User: A tyrosine on a target loop lies against both CDR1 and CDR3 of this nanobody. The target is an ACT domain-containing protein from a Bacteroidales bacterium.

Target sequence: MLHQISIFIENKPGTLHETLGIIKQENLQIVASSISDTAEYGIYRVITQDPQAAYEALKKHSLTMIMSEVLAISLVNVVGTAADTISLFTQEGLNIEYLYSFMWHQNGILIMRTNDQDKAMEIVRKHQLHCLESADLKF

Starting nanobody: QVQLQESGGGLVQPGGSLRLSCAASGDISYVAVMGWYRQSPGKQRELVATITSEGITKHVYSVKGRFTISRENAKNAWYLQMNSLKPEDTGVYYCHAVDFELRQSWGQGTQVTVSS

Modelled complex:
């Protein structure tokens, strides 16, 4: 699995821009990101090459944030669609809390957070899915 | 997702004090912001105070200096200390939480009545 940083923001003009400014100030390189929001709040989610160092750097700025493990599935050599891959988890009763995707070295990577990440890893092993770890994001 | 239960409401005279408690039944490490809302008769529910997981508090102007939000992570709880109570503070008080998946949780509410 990868470590993701989730940053809680107020859904007001300029708050995401301020958060991105802090990321730039700390010279953090974002591999992938996603944003989710409601009327009042948002979550900016980031994948970096060194998540622990990024977390410590961002913590100095009084950001409301957490580090979480997320499943990262390479879609290389996967027969069928991303929807077919996702259904392997939902058919076994997992709830997918969120997902997003990005390109890494010309491969599509699916990021997934579920309600039971240990069971999600059992499903990965059962179906022989190609799962990334932090070492796979380094040059 | 946490489940929330308020306590500490009741009848109090003007100028009195109450302490509301919110107990969470779950791991609050995933809660990003916690708060208190209130609803007076015939009005919409309104924000009273919030506290973030980093301990940053905000209070609405009408309660600033009289009410204090706090949290106690070891007990999975947060509190509203209410001093110098006024009749206009009368209403149902709800605790509220928002997690890092933007899920919201609400308590059932506790009645606060300030009357002479």
């Amino acid at each position: 699995m990868l470590h993701q940083i989730s940053i809680f923001i107020e859904n007001k003009p300029g708050t995401l821009h301020e958060t991105l400014g802090i990321i730039k100030q700390e010279n953090l390189q974002i591999v992938a990101s996603s944003i989710s929001d409601t009327a009042e709040y948002g979550i900016y989610r980031v994948i970096t090459q060194d998540p622990q160092a990024a977390y410590e750097a961002l913590k100095k700025h009084s950001l409301t944030m957490i580090m979480s493990e997320v499943l990262a599935i390479s879609l290389v050599n996967v027969v069928g669609t991303a929807a077919d891959t996702i259904s392997l988890f939902t058919q076994e009763g997992l709830n997918i809390e969120y997902l997003y995707s990005f390109m890494w070295h010309q491969n599509g990577i699916l990021i997934m957070r579920t309600n039971d990440q240990d069971k999600a890893m059992e499903i990965v092993r059962k179906h022989q899915l190609h799962c990334l770890e932090s070492a796979d994001l380094k040059f | 997702q946490v489940q929330l239960q308020e306590s500490g409401g009741g009848l109090v005279q003007p100028g009195g004090s109450l302490r509301l408690s919110c107990a969470a039944s779950g791991d609050i490490s995933y809660v990003a912001v916690m708060g208190w809302y209130r609803q007076s008769p015939g009005k919409q529910r309104e924000l009273v105070a919030t506290i973030t997981s980093e301990g940053i508090t905000k209070h609405v102007y009408s309660v600033k200096g009289r009410f204090t939000i706090s949290r106690e992570n070891a007990k999975n709880a947060w509190y509203l200390q209410m001093n110098s109570l006024k009749p206009e503070d009368t209403g149902v008080y709800y605790c509220h939480a928002v997690d890092f998946e933007l899920r919201q949780s609400w308590g059932q509410g506790t009645q606060v009545t300030v009357s002479s």

How do the two meet?

Expert: All structures and outcomes here are computed, and none is measured. Numbering runs sequentially along each chain, without an antibody scheme. The tyrosine is target Tyr41, which, along with strand residue Phe8, touches binder Val33, Val98 and Leu102. Each step is compared with the parent, the best design so far.

User: What about p.Ile28Thr, at a CDR1 position with no consistent target contact?

Expert: Predicted binding is unchanged. Threonine also stays clear of the target, so the parent stands.

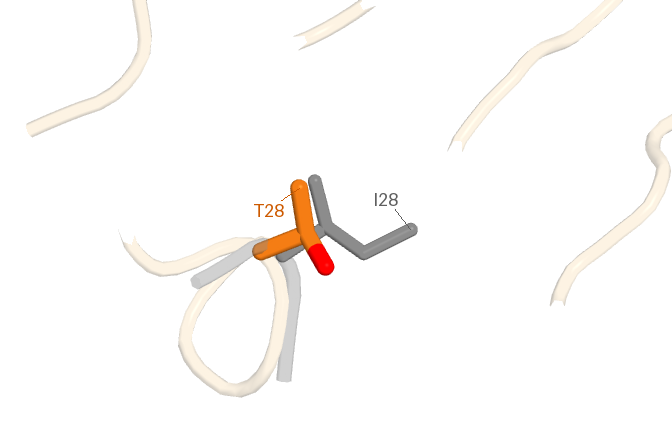
The p.Ile28Thr change, with no target residue near enough to draw; close-ups show old side chains in gray, new in orange and target residues in blue. The close-ups each come from a single predicted structure, whose polar contacts are dashed; a bond that most other predictions lack is treated as absent in the text.

User: CDR3's Glu101 rests on target Tyr98, near Glu97. What does p.Glu101Leu do?

Expert: It gives a predicted gain and becomes the parent. Leucine lies against both residues, and binder Phe100 adds a backbone hydrogen bond to target Arg45. Removing a negative charge beside Glu97 probably relieves repulsion.

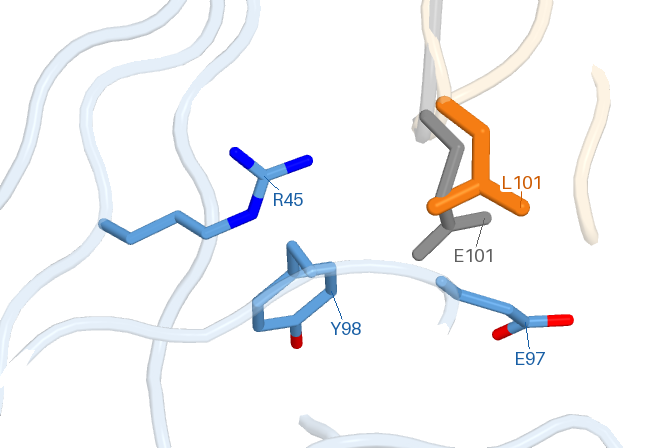
The p.Glu101Leu change with target Arg45, Glu97 and Tyr98.

User: And p.Ser29Ile/p.Ser53Leu? These CDR1 and CDR2 serines graze target Ile66 and Thr64, respectively.

Expert: Predicted binding is greatly reduced, with no reliable placement of the nanobody. Larger side chains may crowd the interface edge, but either change could be responsible.

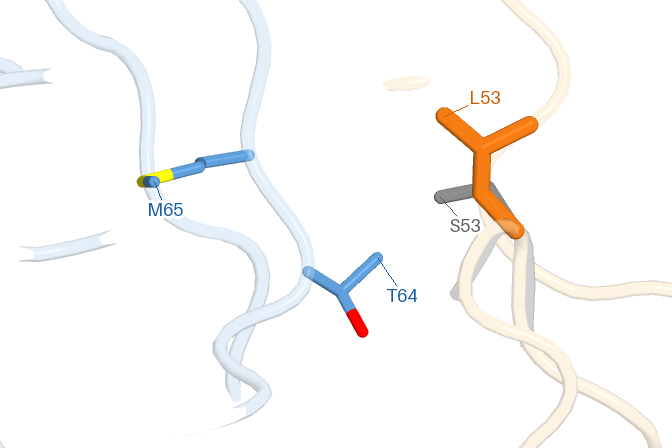
The p.Ser53Leu change overlaid on the parent's pose, with target Thr64 and Met65.

User: CDR1's Ala32 sits against target Phe8. How does p.Ala32Met fare?

Expert: It ranks far worse and yields no trustworthy complex. The space beside that ring probably fits a methyl group but not methionine's long chain.

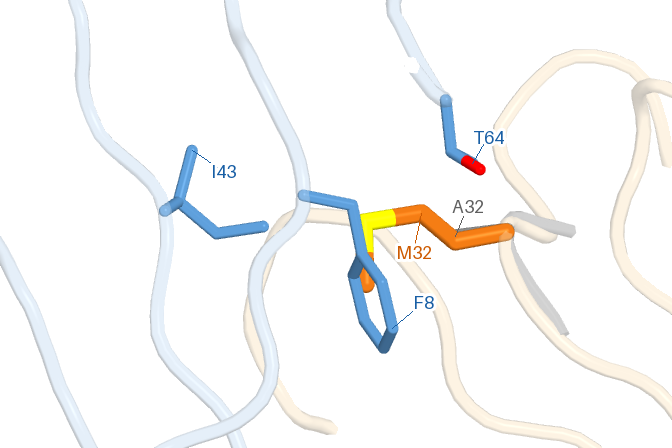
The p.Ala32Met change overlaid on the parent's pose, with target Phe8, Ile43 and Thr64.

User: What of p.Ser29Leu/p.Leu102Arg? Ser29 brushes target Ile66, while CDR3's Leu102 nestles against Ser36, Asp37, Thr38, Tyr41, Gly42 and Ile43.

Expert: The predicted loss is large, and no dependable pose emerges. Burying arginine's charge in the leucine's niche could be costly, though bulk at position 29 may also contribute.

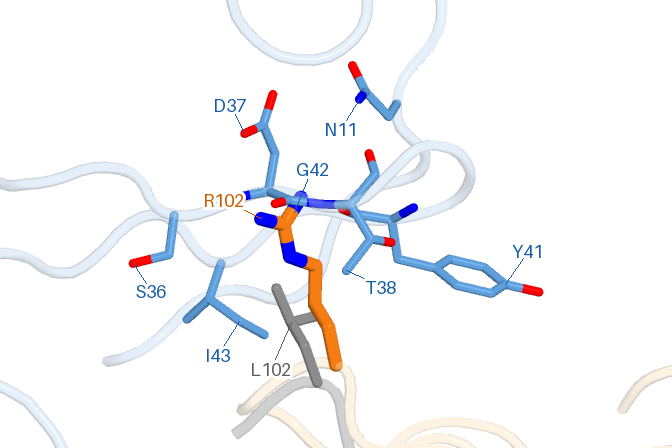
The p.Leu102Arg change overlaid on the parent's pose, with target Asn11, Ser36 to Thr38 and Tyr41 to Ile43.

User: And p.Ser29Asp alone, at that same light contact with target Ile66?

Expert: It ranks about level, and the parent stays. Aspartate also just skims Ile66, so this position apparently tolerates a small charged residue.

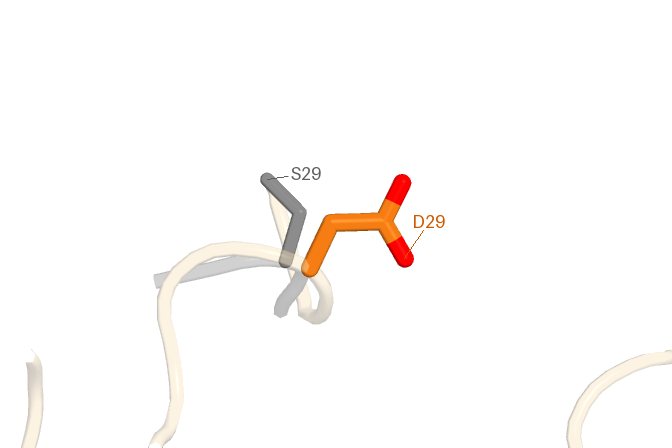
The p.Ser29Asp change, with no target residue near enough to draw.

User: CDR3's Gln104 only grazes target Glu40. What follows from p.Gln104Ser?

Expert: Predicted binding is improved, making this the parent. Serine has no lasting target contact here, while binder Thr52 now meets target Thr64. The contacts do not clearly explain the gain.

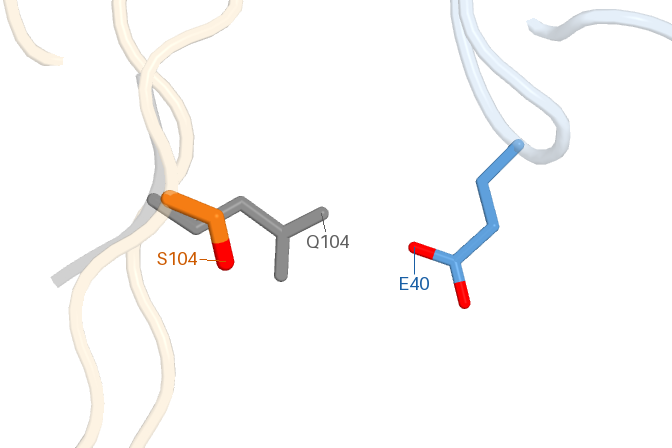
The p.Gln104Ser change with target Glu40.

User: How about p.Val98Ala/p.Leu101Phe in CDR3? Val98 touches target Phe8 and Tyr41, and Leu101 touches Glu97 and Tyr98.

Expert: The pair outperforms the parent in silico and replaces it. Ala98 keeps only Tyr41, while Phe101 extends its reach to target Arg113. Binder Asp99 and Arg103 gain backbone hydrogen bonds to Tyr41, and Arg103 forms a salt bridge with Glu97, although Val33 leaves Tyr41 and Phe100 leaves Phe8. A smaller residue may let the loop settle while the ring covers more surface, but neither change is isolated.

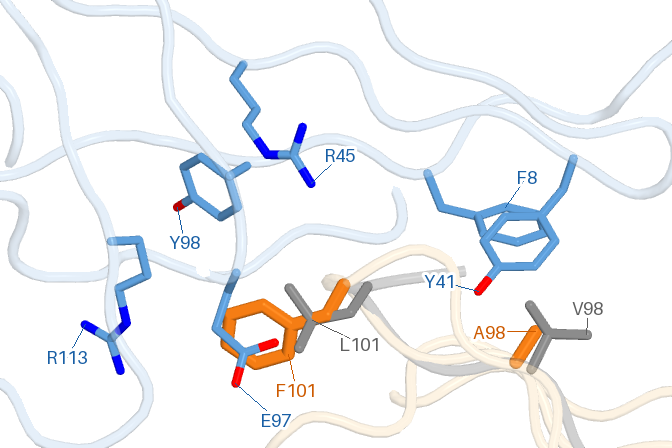
The p.Val98Ala/p.Leu101Phe changes with target Phe8, Tyr41, Arg45, Glu97, Tyr98 and Arg113.

User: In CDR2, Ser53 skims target Thr64, and Lys58 forms a salt bridge with Glu10 near Lys12. What does p.Ser53Thr/p.Lys58Asn give?

Expert: A poorer predicted binder. Thr53 makes no regular contact, and Asn58 only brushes Glu10. Binder Leu102 gains a backbone hydrogen bond to Tyr41, but Ser104 loses a hydrogen bond to Glu40 that it makes in the current parent. The missing salt bridge is a plausible cause, though the changes are not separated.

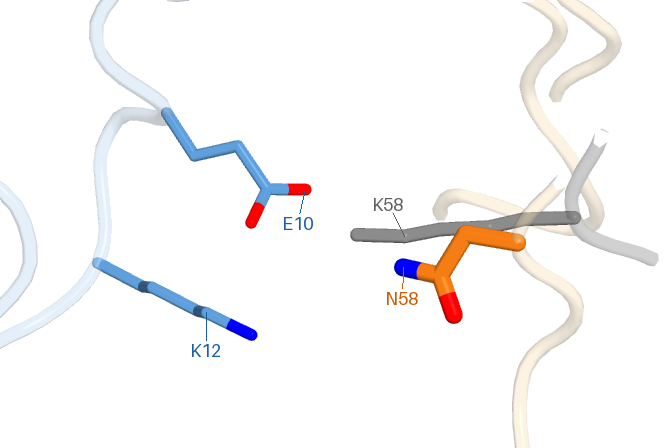
The p.Lys58Asn change with target Glu10 and Lys12.

User: CDR3's Phe100 covers target Ser6, Thr64, Met65 and Ile66, with its backbone bonded to Arg45. What about p.Phe100Leu?

Expert: It ranks worse. Leucine keeps the backbone bond and Ile66 and picks up Phe8, but gives up the rest. Binder Val33, Leu47 and Thr52 find new contacts, while Tyr30 loses target Ile66 and Arg113, and Ile56 loses Ser62. The broad ring probably fills this strand surface better and steadies its neighbours.

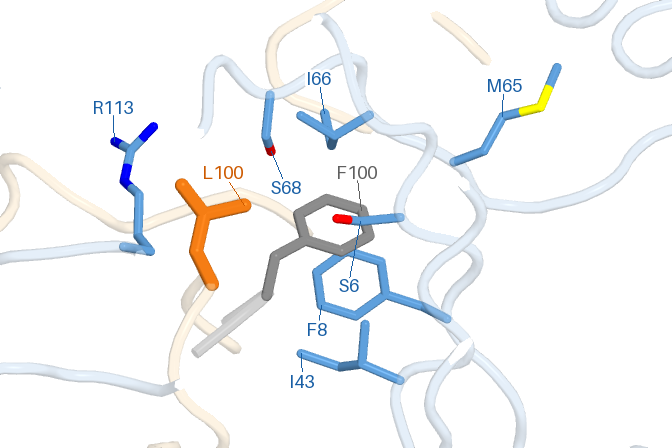
The p.Phe100Leu change with target Ser6, Phe8, Ile43, Met65, Ile66, Ser68 and Arg113.

User: And p.Leu102Met, in the niche spanning target Ser36 to Thr38 and Tyr41 to Ile43?

Expert: Predicted binding is reduced. Methionine touches the same residues, and binder Phe100 even adds target Ile43, so the contacts alone give no explanation. Leucine's branched, less flexible shape may fit better.

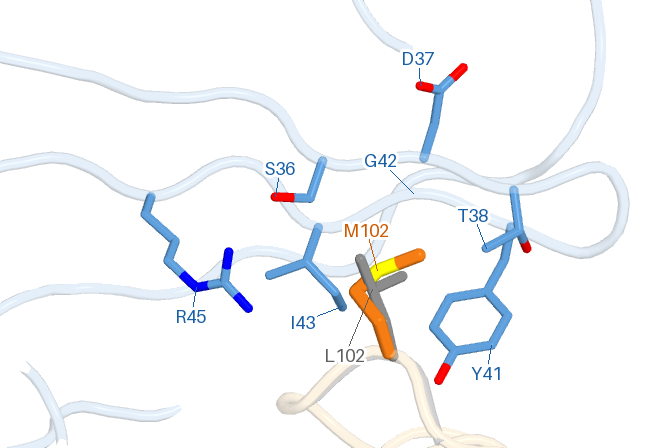
The p.Leu102Met change with target Ser36 to Thr38, Tyr41 to Ile43 and Arg45.

User: What does p.Ile56Leu/p.Lys58Arg do in CDR2? Ile56 leans on target Ser62, and Lys58 pairs with Glu10.

Expert: It underperforms in silico. Leu56 moves to target Lys59 and Met65, while Arg58 keeps the salt bridge and adds Ser62 and Leu63. CDR2 may be shifted into a less favorable position despite the new contacts.

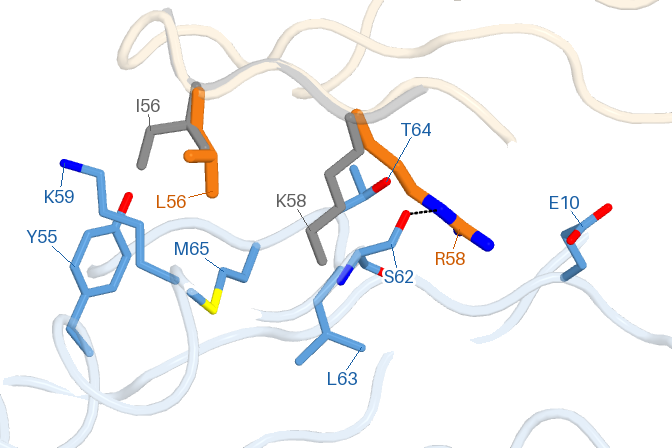
The p.Ile56Leu/p.Lys58Arg changes, with the parent overlaid on the new pose, beside target Glu10, Tyr55, Lys59 and Ser62 to Met65.

User: CDR2's Thr52 now just grazes target Thr64, and CDR3's Ala98 rests on Tyr41. How does p.Thr52Asp/p.Ala98Ile rank?

Expert: Far worse, with no credible docked arrangement. Isoleucine might crowd Tyr41, or aspartate might place an unpaired charge at the interface; this step cannot distinguish them.

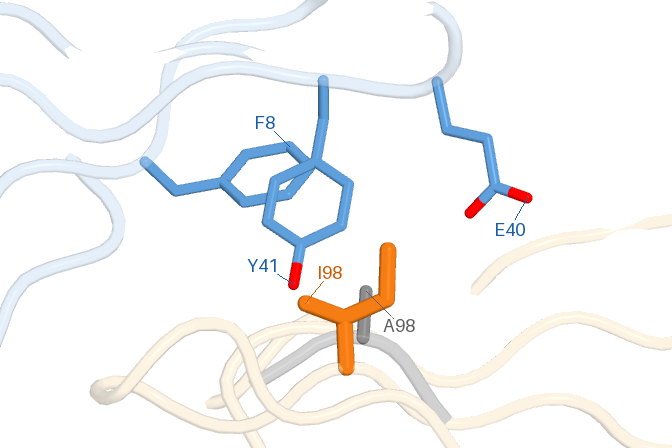
The p.Ala98Ile change overlaid on the parent's pose, with target Phe8, Glu40 and Tyr41.

User: What about p.Ile56Leu by itself, where isoleucine touches target Ser62?

Expert: Predicted binding is essentially unchanged, and the parent is kept. Leucine has no stable contact, so touching Ser62 seems dispensable. The earlier paired loss therefore points to Arg58, alone or in combination with Leu56.

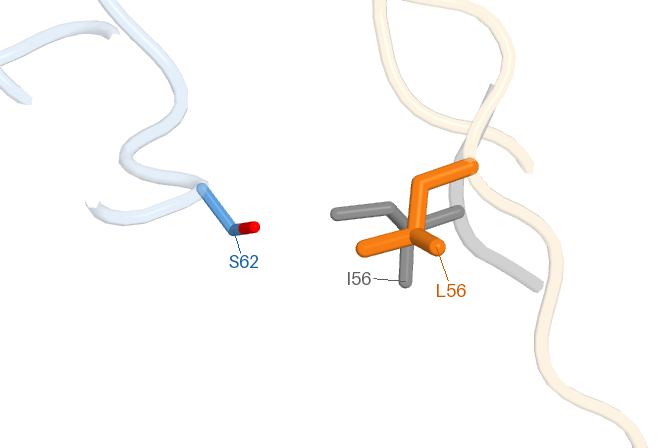
The p.Ile56Leu change with target Ser62.

User: CDR2's Glu54 makes a salt bridge with target Lys59. What happens with p.Glu54Gln?

Expert: It ranks about the same and is not carried forward. Glutamine instead hydrogen-bonds to the backbone of target Leu63, which may offset the lost charge pair.

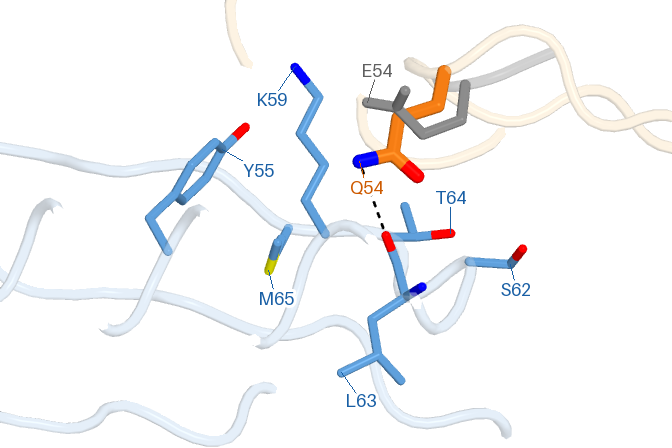
The p.Glu54Gln change with target Tyr55, Lys59 and Ser62 to Met65.

User: And p.Phe101Leu/p.Ser104Gly in CDR3? Phe101 lies on target Glu97, Tyr98 and Arg113, and Ser104 hydrogen-bonds to Glu40.

Expert: The result is a predicted loss. Leu101 misses Arg113, and Gly104 merely brushes Tyr41. Binder His96 and Asp99 add contacts around Tyr41, but Arg103 loses its backbone bond there, and Tyr30 loses target Ile66 and Arg113. Removing the ring, the hydroxyl or both could account for it.

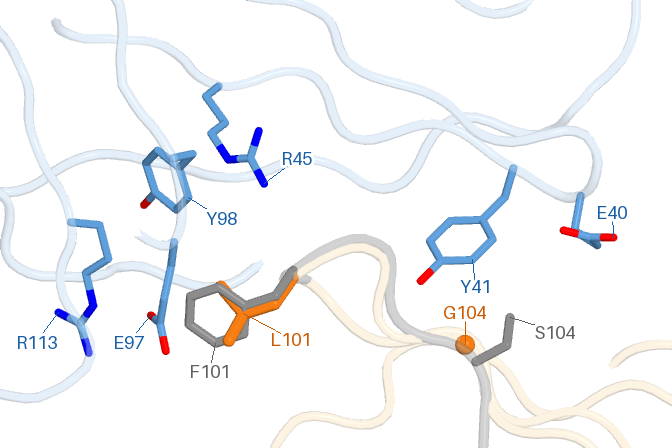
The p.Phe101Leu/p.Ser104Gly changes with target Glu40, Tyr41, Arg45, Glu97, Tyr98 and Arg113.

User: Which design is best overall?

Expert: The one carrying p.Val98Ala/p.Glu101Phe/p.Gln104Ser, which ranks far better than the start and has a confidently modelled interface.

Its sequence: QVQLQESGGGLVQPGGSLRLSCAASGDISYVAVMGWYRQSPGKQRELVATITSEGITKHVYSVKGRFTISRENAKNAWYLQMNSLKPEDTGVYYCHAADFFLRSSWGQGTQVTVSS

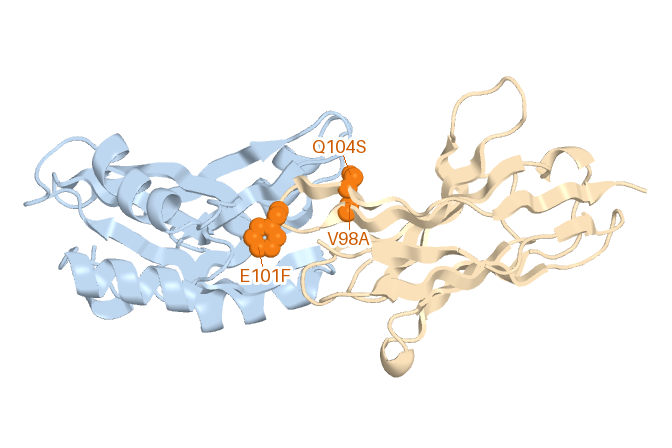
The whole final complex, with the target pale blue, the binder pale orange and side chains that differ from the start as orange spheres.

User: What does this target want from a binder?

Expert: The predictions favor an interface carried mainly by CDR3. Binder position 100 suits an aromatic ring over target Ser6 and Thr64 to Ile66. Position 101 suits an uncharged, hydrophobic residue against Glu97 and Tyr98, and position 102 suits leucine beside Tyr41 and Ile43. Small residues are favored at 32, facing Phe8, and at 104, near Glu40. Alanine at 98 and lysine at 58, opposite Glu10, also look preferable, though that evidence comes from paired changes.

Binder positions 28, 29, 54 and 56 each tolerate a substitution without a predicted gain. The predictions argue against bulk at 32, an acid at 101, leucine at 100 and methionine at 102, and less certainly against large hydrophobic residues at 29 or 53 and arginine at 58 or 102.